# A nanobody against bacterial ribosomal protein S17

The surface this nanobody covers on S17, a protein of the bacterial 30S ribosomal subunit, is built largely from β-strands and neighboring loops. It mixes aliphatic side chains and glycines with lysines and a threonine.

Target sequence: MAAEIIVEKGIVLKAQEGRVVVGVKRMVRGSFGRITVRTTKLYADDSRRISSVGDTVVVRFTHPISSSKRWRLVEVVTKVGTAVGGAQNA

Starting nanobody: QVQLQESGGGLVQAGGSLRLSCAGSGRSLSDYHMAWFRQAPGKEREFVSSIDWDDGSTVYRDSVKGRFTIARDNAANAVYLQMNSLKPEDTAVYYCAAFDEYEFSWYWGQGTQVTVSS

Predicted complex (target, then binder):
Amino acid sequence: MAAEIIVEKGIVLKAQEGRVVVGVKRMVRGSFGRITVRTTKLYADDSRRISSVGDTVVVRFTHPISSSKRWRLVEVVTKVGTAVGGAQNA
Amino acid sequence: QVQLQESGGGLVQAGGSLRLSCAGSGRSLSDYHMAWFRQAPGKEREFVSSIDWDDGSTVYRDSVKGRFTIARDNAANAVYLQMNSLKPEDTAVYYCAAFDEYEFSWYWGQGTQVTVSS
Repeated sequence: MAAEIIVEKGIVLKAQEGRVVVGVKRMVRGSFGRITVRTTKLYADDSRRISSVGDTVVVRFTHPISSSKRWRLVEVVTKVGTAVGGAQNA
Repeated sequence: QVQLQESGGGLVQAGGSLRLSCAGSGRSLSDYHMAWFRQAPGKEREFVSSIDWDDGSTVYRDSVKGRFTIARDNAANAVYLQMNSLKPEDTAVYYCAAFDEYEFSWYWGQGTQVTVSS
């Protein structure tokens, strides 16, 4: 049996000491088909310290043999600072 | 929809202090992950500090730890950045930002200029 690879894409909300909190967008269908957005927080390792708050990143769920389950940051997709100051409603 | 307005920037001599304010309207800032960023001319915008809506935990860029303090005042619907022991390298436009979970994006204020002279 092959283990499933689970990845998520989200925005770094906190980054400290080689650990990150990543917000992941969820679209949830409610009553009468209405779509709402929720943010799920994932707690991930970034021991290489390649990300910063505001970056868009990919995290991968890891399932080591020792039964510890955790997320690991594997890629920075977009650095913060390329979309700041003009594209958002205020 | 949240709207953010920064204030408190200005010119200060090295070693001085400033307190930046970020006033929110439209929504309570206590529901947001709030952050301060800064951008110096010719450089990328960089993270300075954040305060989580969930547990109130704070994070600081290493170069400002011990000098800057982020705080939230829910009664005033505001977030503050107390900046002490300012250095010329702290010169930048400082931006307040709120992460909007419904739009899955950051909302930004207009920025406030901080200039630290030697």

The structures and outcomes described here are all predictions, with no binding measurements behind them. Residues are numbered sequentially along each chain, without an antibody numbering scheme.

In the starting complex, the binder's CDR3 lies against the target's Ile11, Leu13, Gly23 to Lys25, Thr39, Val53 and Gly54. CDR1 meets target Leu13 and Lys14, CDR2 forms salt bridges with target Lys14 and Lys41, and framework aromatics cover target Val53 and Val80. Each mutant is made from, and compared with, the best design so far, called the template.

## The aliphatic patch around the target's Ile11 and Leu13

The first mutant has phenylalanine in place of His33 in CDR1 and tryptophan in place of Phe104 in CDR3, and it scores above the starting design. His33 hydrogen-bonds to the backbone of target Leu13 and touches Lys14, whereas Phe33 packs against target Leu13 and Val53. Trp104 covers the same target residues as its predecessor: Ile11, Gly23, Val24 and Lys25. The pose shifts, bringing binder Trp53, Tyr102 and Trp106 into new contacts, while Ser57 loses its hydrogen bond to target Lys14. Better nonpolar burial is a plausible cause, though the two changes cannot be separated. Both pass into the template.

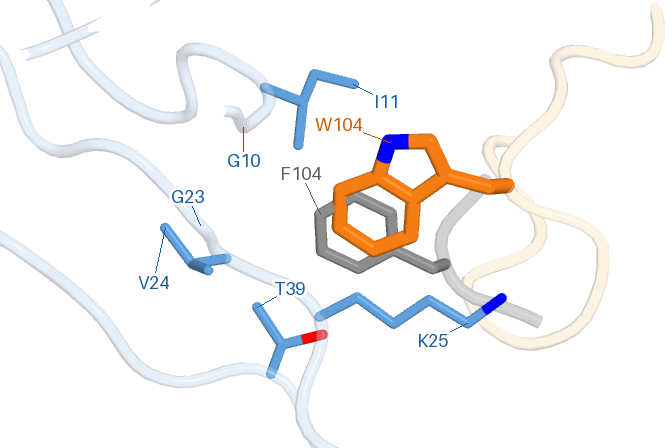
Tryptophan in place of Phe104, with the old side chain in gray, the new one in orange, and target residues including Ile11, Gly23, Val24 and Lys25 in blue. The close-ups each come from a single predicted structure, whose polar contacts are dashed; the text follows the consensus of the predictions, so the two can differ.

Tyrosine in place of Ser50, in CDR2, scores far below the template. The serine only grazes target Leu13 and Val53, and the mutant cannot be placed with confidence. An aromatic ring may be too bulky for this arrangement.

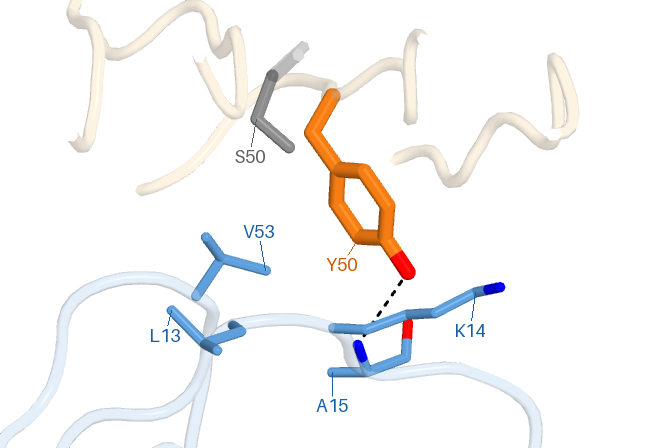
Tyrosine in place of Ser50, near the target's Leu13, Lys14 and Val53.

Aspartate in place of Tyr102 with tyrosine in place of Trp106, both in CDR3, is strongly disfavored by the calculation. Asp102 gives up the packing against target Val37. Tyr106 still meets target Ile11, Gly54 and Val80, and adds a hydrogen bond to the Gly54 backbone. However, the pose moves and binder Trp104 leaves target Ile11, Gly23 and Val24, a loss that probably outweighs the new bond.

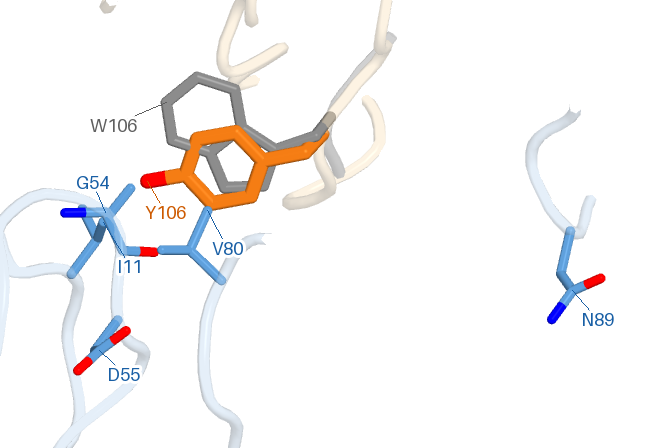
Tyrosine in place of Trp106, beside the target's Ile11, Gly54 and Val80.

With valine in place of Trp104 as its only change, the next mutant scores far below the template. No reliable pose emerges. Glycine has no side chain, so the target's Gly23 offers a flat spot on which an indole can lie while reaching Ile11, Val24 and Lys25. A short, branched valine presumably cannot span it.

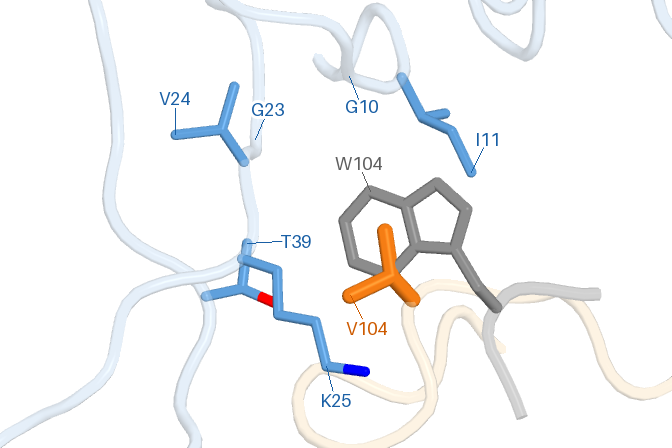
Valine in place of Trp104, facing the target's Ile11, Gly23, Val24 and Lys25.

## The target's Leu13 and its polar neighbors Thr39 and Lys41

Arginines in place of Phe33 and of Glu101 in CDR3 leave the score about level. Arg33 loses target Val53 but still packs against Leu13 and hydrogen-bonds to its backbone. Arg101 merely brushes target Val37 and Thr39, where the glutamate hydrogen-bonds to Thr39. Binder Tyr102 gains a backbone hydrogen bond to target Lys25, while Asp54 loses its salt bridge to target Lys41. Gains and losses may cancel, and the template stays as it is.

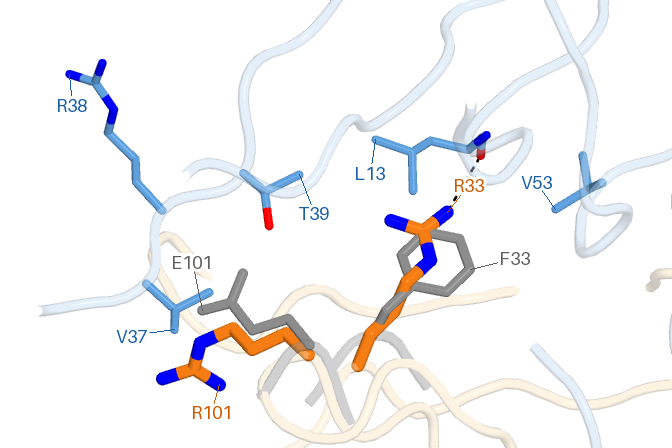
Arginines in place of Phe33 and Glu101, with the target's Leu13, Val37, Thr39 and Val53.

The calculation disfavors tryptophan in place of Phe33 combined with glutamate in place of Asp54 in CDR2. The longer acid preserves the salt bridge to target Lys41, and the larger ring retains target Leu13 but not Val53. Poorer packing is one possible cause, although the arginine mutant loses Val53 without a net penalty.

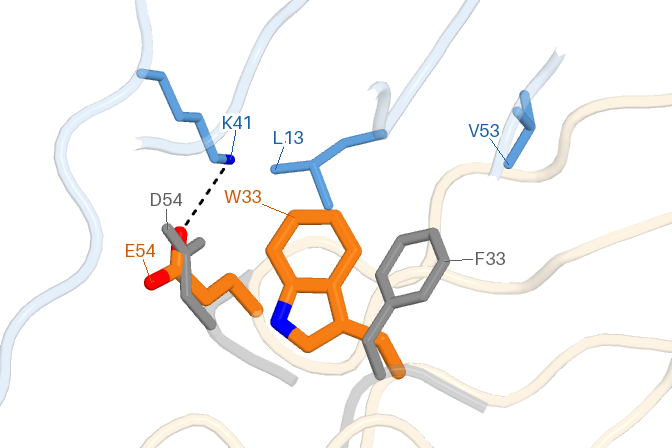
Tryptophan in place of Phe33 and glutamate in place of Asp54, near the target's Leu13, Lys41 and Val53.

A mutant with glutamine in place of Asp52 in CDR2 and valine in place of Phe99 in CDR3 scores well below the template, by a large margin. It has no dependable pose. In the template, Asp52 pairs with target Lys41 and Phe99 rests on target Ile11. The mutant removes both a charge and a ring, so the loss cannot be assigned to either.

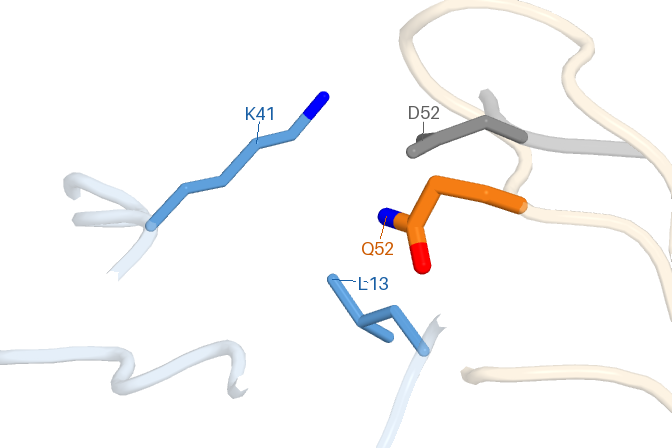
Glutamine in place of Asp52, near the target's Leu13 and Lys41.

Isoleucine in place of Phe33, arginine in place of Tyr102 and serine in place of Tyr107 in CDR3 together score below the template. Ile33 keeps only target Leu13, Arg102 hardly reaches target Val37, and position 107 has no stable contact before or after. In the shifted pose, binder Asp52 gains target Lys14 and Phe37 gains target Val53. These gains apparently do not repay the packing that binder Trp53, Trp106 and Trp108 lose on target Thr39, Val80 and Gly81, respectively.

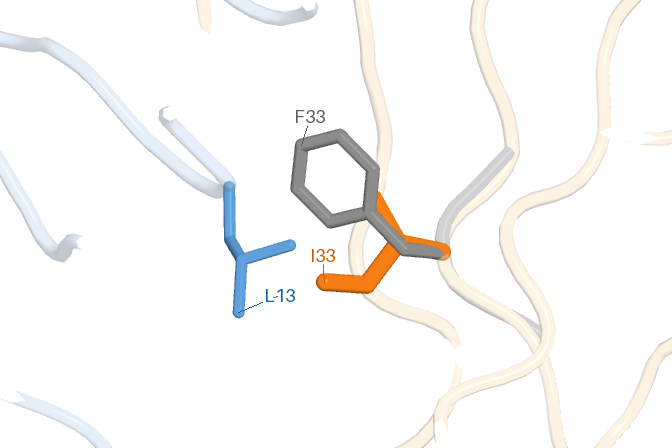
Isoleucine in place of Phe33 beside the target's Leu13, with the old binder superposed on the new pose.

## The aromatic cover over the strands

Threonine in place of Phe33 with phenylalanine in place of Trp104 is heavily disfavored. The model finds no convincing placement. Both changes reduce the nonpolar surface available, one over target Leu13 and Val53, the other around target Gly23. Since the starting design does dock with Phe104, that residue alone need not prevent a pose.

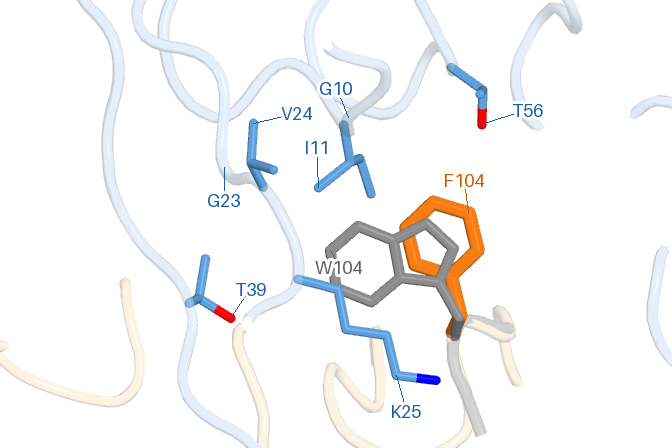
Phenylalanine in place of Trp104, superposed on the template's pose near the target's Ile11, Gly23, Val24 and Lys25.

Tyrosine in place of Ser50, methionine in place of Phe99 and histidine in place of Trp106 give a score far below the template's. The binder adopts a different pose, with Tyr50 against target Leu13 and Met99 against target Ile11 and Gly54. His106 touches target Val80 and hydrogen-bonds to the Gly54 backbone, but lacks the tryptophan's contact with Ile11. Tyr50 is costly by itself and may account for much of the decline.

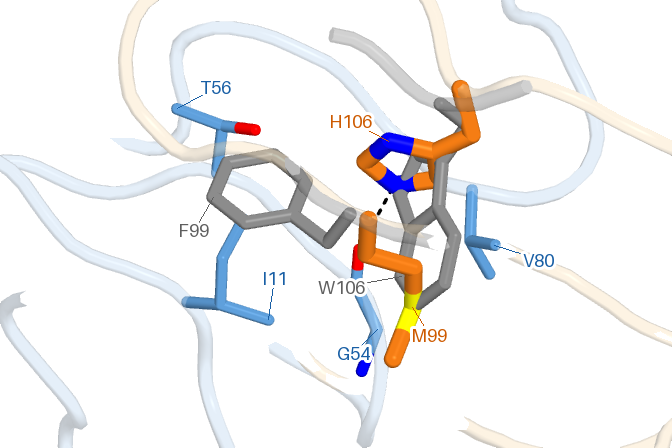
Histidine in place of Trp106 and methionine in place of Phe99, near the target's Ile11, Gly54 and Val80, with the old binder superposed on the new pose.

Methionine in place of Phe33, joined in CDR2 by phenylalanine in place of Trp53 and asparagine in place of Asp55, is strongly disfavored. Met33 holds target Leu13 but not Val53. Phe53 makes no lasting contact where the tryptophan spans target Leu13 and Thr39, and position 55 remains unengaged. As the pose shifts, binder Phe99 and Trp104 add contacts, while Glu101, Tyr102 and Trp108 lose some. The indole's reach at position 53 may be what is missing.

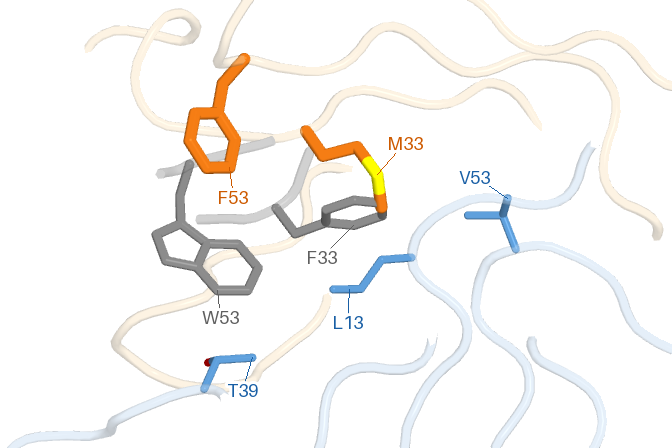
Methionine in place of Phe33 and phenylalanine in place of Trp53, with the target's Leu13, Thr39 and Val53.

Aspartate in place of Ser50, tyrosine in place of Phe99 and histidine in place of Tyr107 also score far below the template. The pose is too uncertain to read contacts from. A carboxylate near target Leu13 and Val53, or a hydroxyl near Ile11, could be costly to bury, but neither is tested alone.

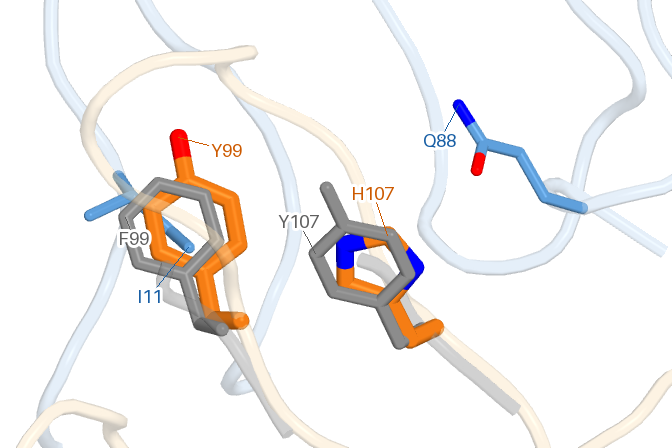
Tyrosine in place of Phe99 and histidine in place of Tyr107, superposed on the template's pose near the target's Ile11 and Gln88.

## The edge at the target's Lys25, Val37 and Thr39

Lysine in place of Glu101 is favored by the calculation. The glutamate's hydrogen bond to target Thr39 disappears, and the lysine only skims target Val37 and Thr39. The contacts do not explain the gain, and neither does simple charge pairing on this lysine-rich surface. Lys101 joins the template.

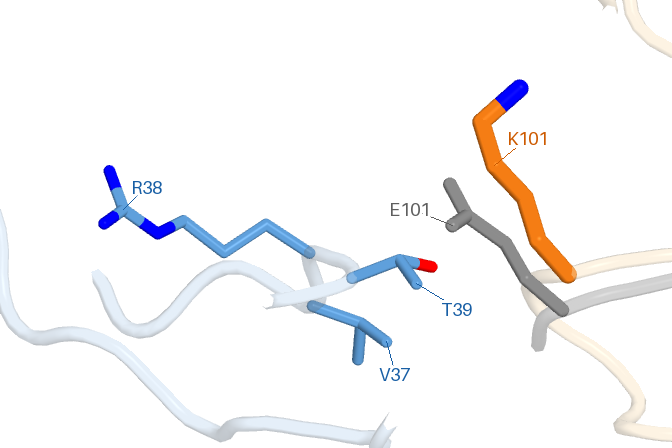
Lysine in place of Glu101, beside the target's Val37, Arg38 and Thr39.

With tryptophan in place of Asp54 and glutamine in place of Trp104, the score falls far below that of the new template. Trp54 forfeits the salt bridge to target Lys41 and finds no steady partner. Gln104 retains only target Lys25, leaving Ile11, Gly23 and Val24. Binder Trp53 also loses target Leu13, and a new backbone hydrogen bond from Tyr102 to target Lys25 seems small compensation.

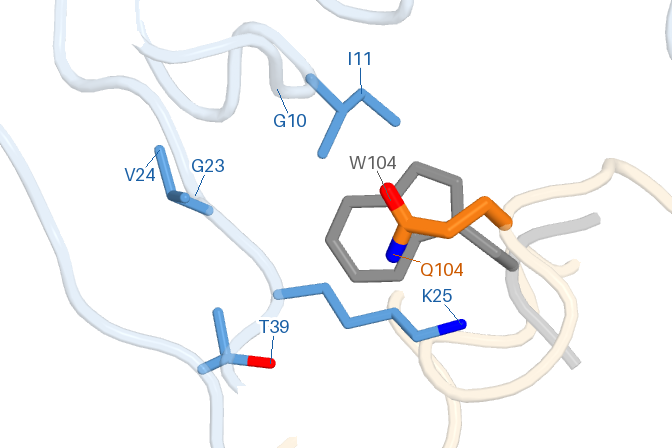
Glutamine in place of Trp104, facing the target's Ile11, Gly23, Val24 and Lys25.

Valine in place of Tyr102 scores about the same as the template. The ring's packing on target Val37 gives way to glancing contact with Lys25 and Val37, and binder Trp108 loses target Gly81. The aromatic ring thus appears dispensable here, but the change is not adopted.

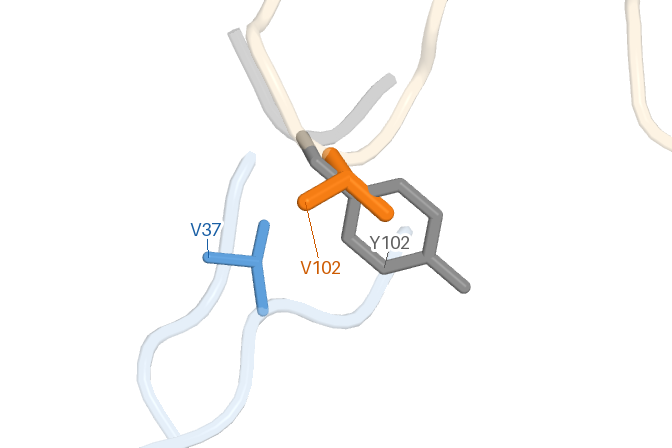
Valine in place of Tyr102, next to the target's Val37.

Threonine in place of Asp52, arginine in place of Lys101 and valine in place of Tyr102 together score above the template. Thr52 surrenders the salt bridge to target Lys41, against which binder Trp53 now packs. Arg101 hydrogen-bonds to target Thr39, the Val102 backbone to target Lys25, and binder Trp106 to the backbone of target Gly54. These bonds plausibly outweigh the lost ion pair, especially as binder Asp54 still pairs with Lys41. Valine alone is neutral, and neither of the other changes is isolated. All three are carried forward.

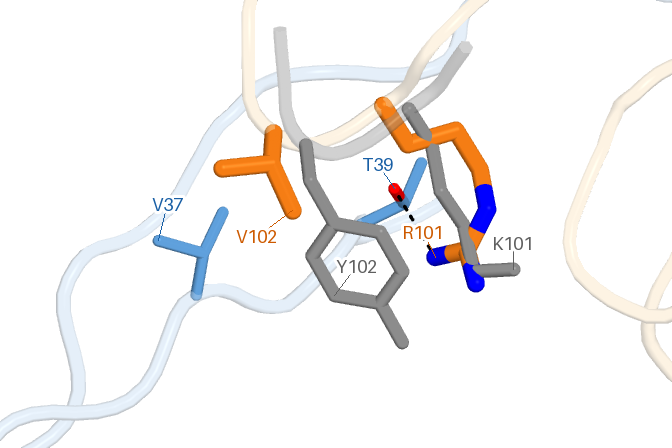
Arginine in place of Lys101 and valine in place of Tyr102, with the target's Val37 and Thr39.

## The strand face and its flanks at the target's Lys14 and Gly54

Histidine in place of Phe33, tyrosine in place of Val102 and phenylalanine in place of Trp104 are strongly disfavored as a set. No trustworthy pose results, although all three residues occur in the starting design. The template may depend on Phe33 over target Leu13 and Val53, on Trp104 over target Gly23, or on both.

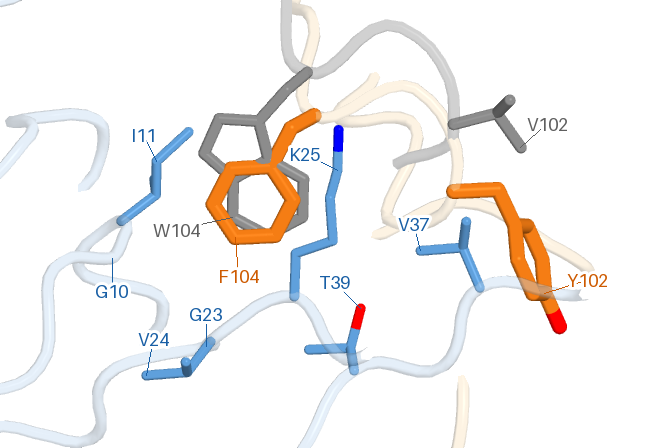
Phenylalanine in place of Trp104 and tyrosine in place of Val102, near the target's Ile11, Gly23, Lys25 and Val37.

Valine in place of Phe33, glutamine in place of Val59 in CDR2 and tryptophan in place of Phe99 score far below the template. Gln59 keeps target Lys14, adds Val53 and hydrogen-bonds to the Ala15 backbone, while binder Ser57 regains its bond to Lys14. Trp99 stays on target Ile11. Val33, however, scarcely reaches target Leu13, and binder Arg101 and Val102 lose their hydrogen bonds. The new contacts on the flank seem unable to offset these losses.

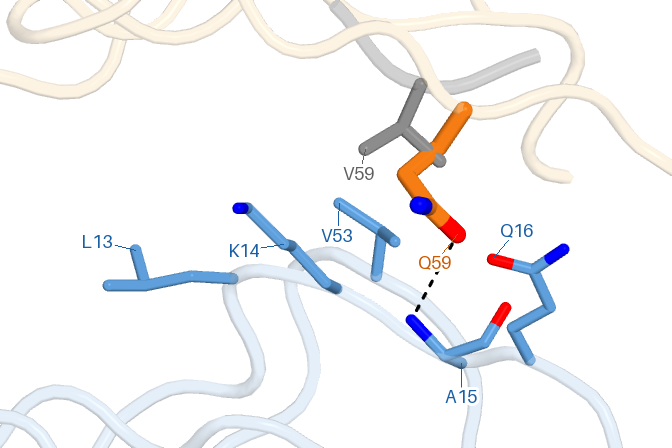
Glutamine in place of Val59, beside the target's Lys14, Ala15 and Val53.

The calculation heavily disfavors histidines in place of Trp53 and Trp106. The mutant has no confident placement. In the template, one indole spans target Leu13, Thr39 and Lys41, and the other spans Ile11, Gly54 and Val80. Smaller, more polar imidazoles probably cannot cover both patches.

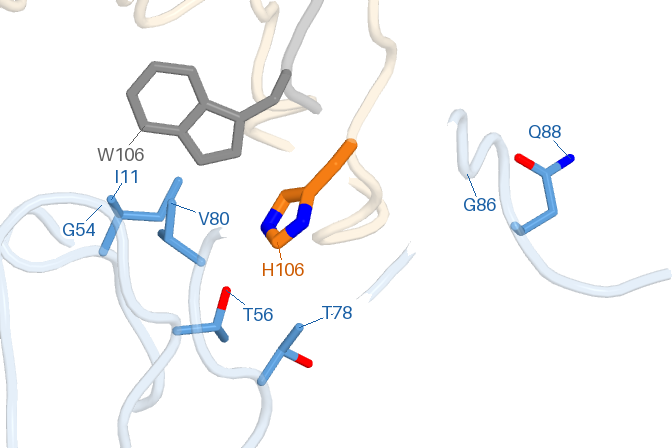
Histidine in place of Trp106, near the target's Ile11, Gly54 and Val80.

## The whole interface

The best design carries Phe33, Thr52, Arg101, Val102 and Trp104. It scores far above the starting nanobody, and its interface is predicted with confidence.

Its sequence: QVQLQESGGGLVQAGGSLRLSCAGSGRSLSDYFMAWFRQAPGKEREFVSSITWDDGSTVYRDSVKGRFTIARDNAANAVYLQMNSLKPEDTAVYYCAAFDRVEWSWYWGQGTQVTVSS

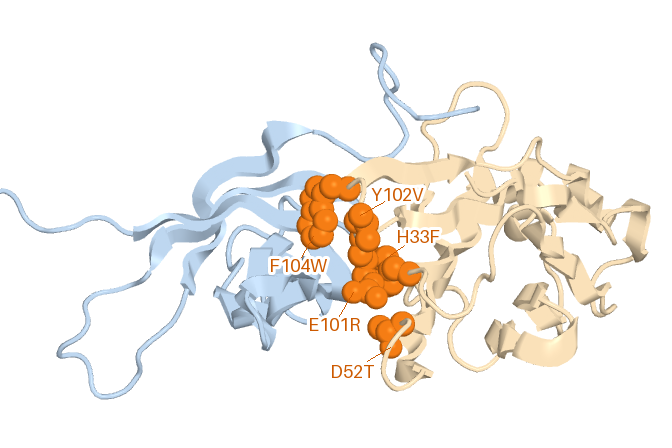
The final complex, with the target in pale blue, the binder in pale orange, and side chains that differ from the start as orange spheres.

The predictions favor broad aromatic coverage of this target's aliphatic residues and glycines. The clearest case is tryptophan at binder position 104, over target Ile11 and Gly23 to Lys25. Evidence from combined changes also supports Phe33 on target Leu13 and Val53, Phe99 on Ile11, Trp53 between Leu13 and Lys41, and Trp106 across Ile11, Gly54 and Val80. The binder's framework residues Phe37, Phe47 and Trp108 complete the cover.

Around this core, the favored design has an acid at position 54 for target Lys41, a basic side chain at 101 near target Thr39, and backbone hydrogen bonding from 102 to target Lys25. It needs neither an acid at 52 nor a ring at 102. The predictions argue against tyrosine in place of the small Ser50, against small or polar replacements for the contacting tryptophans, and against gaining a peripheral hydrogen bond at the expense of central packing.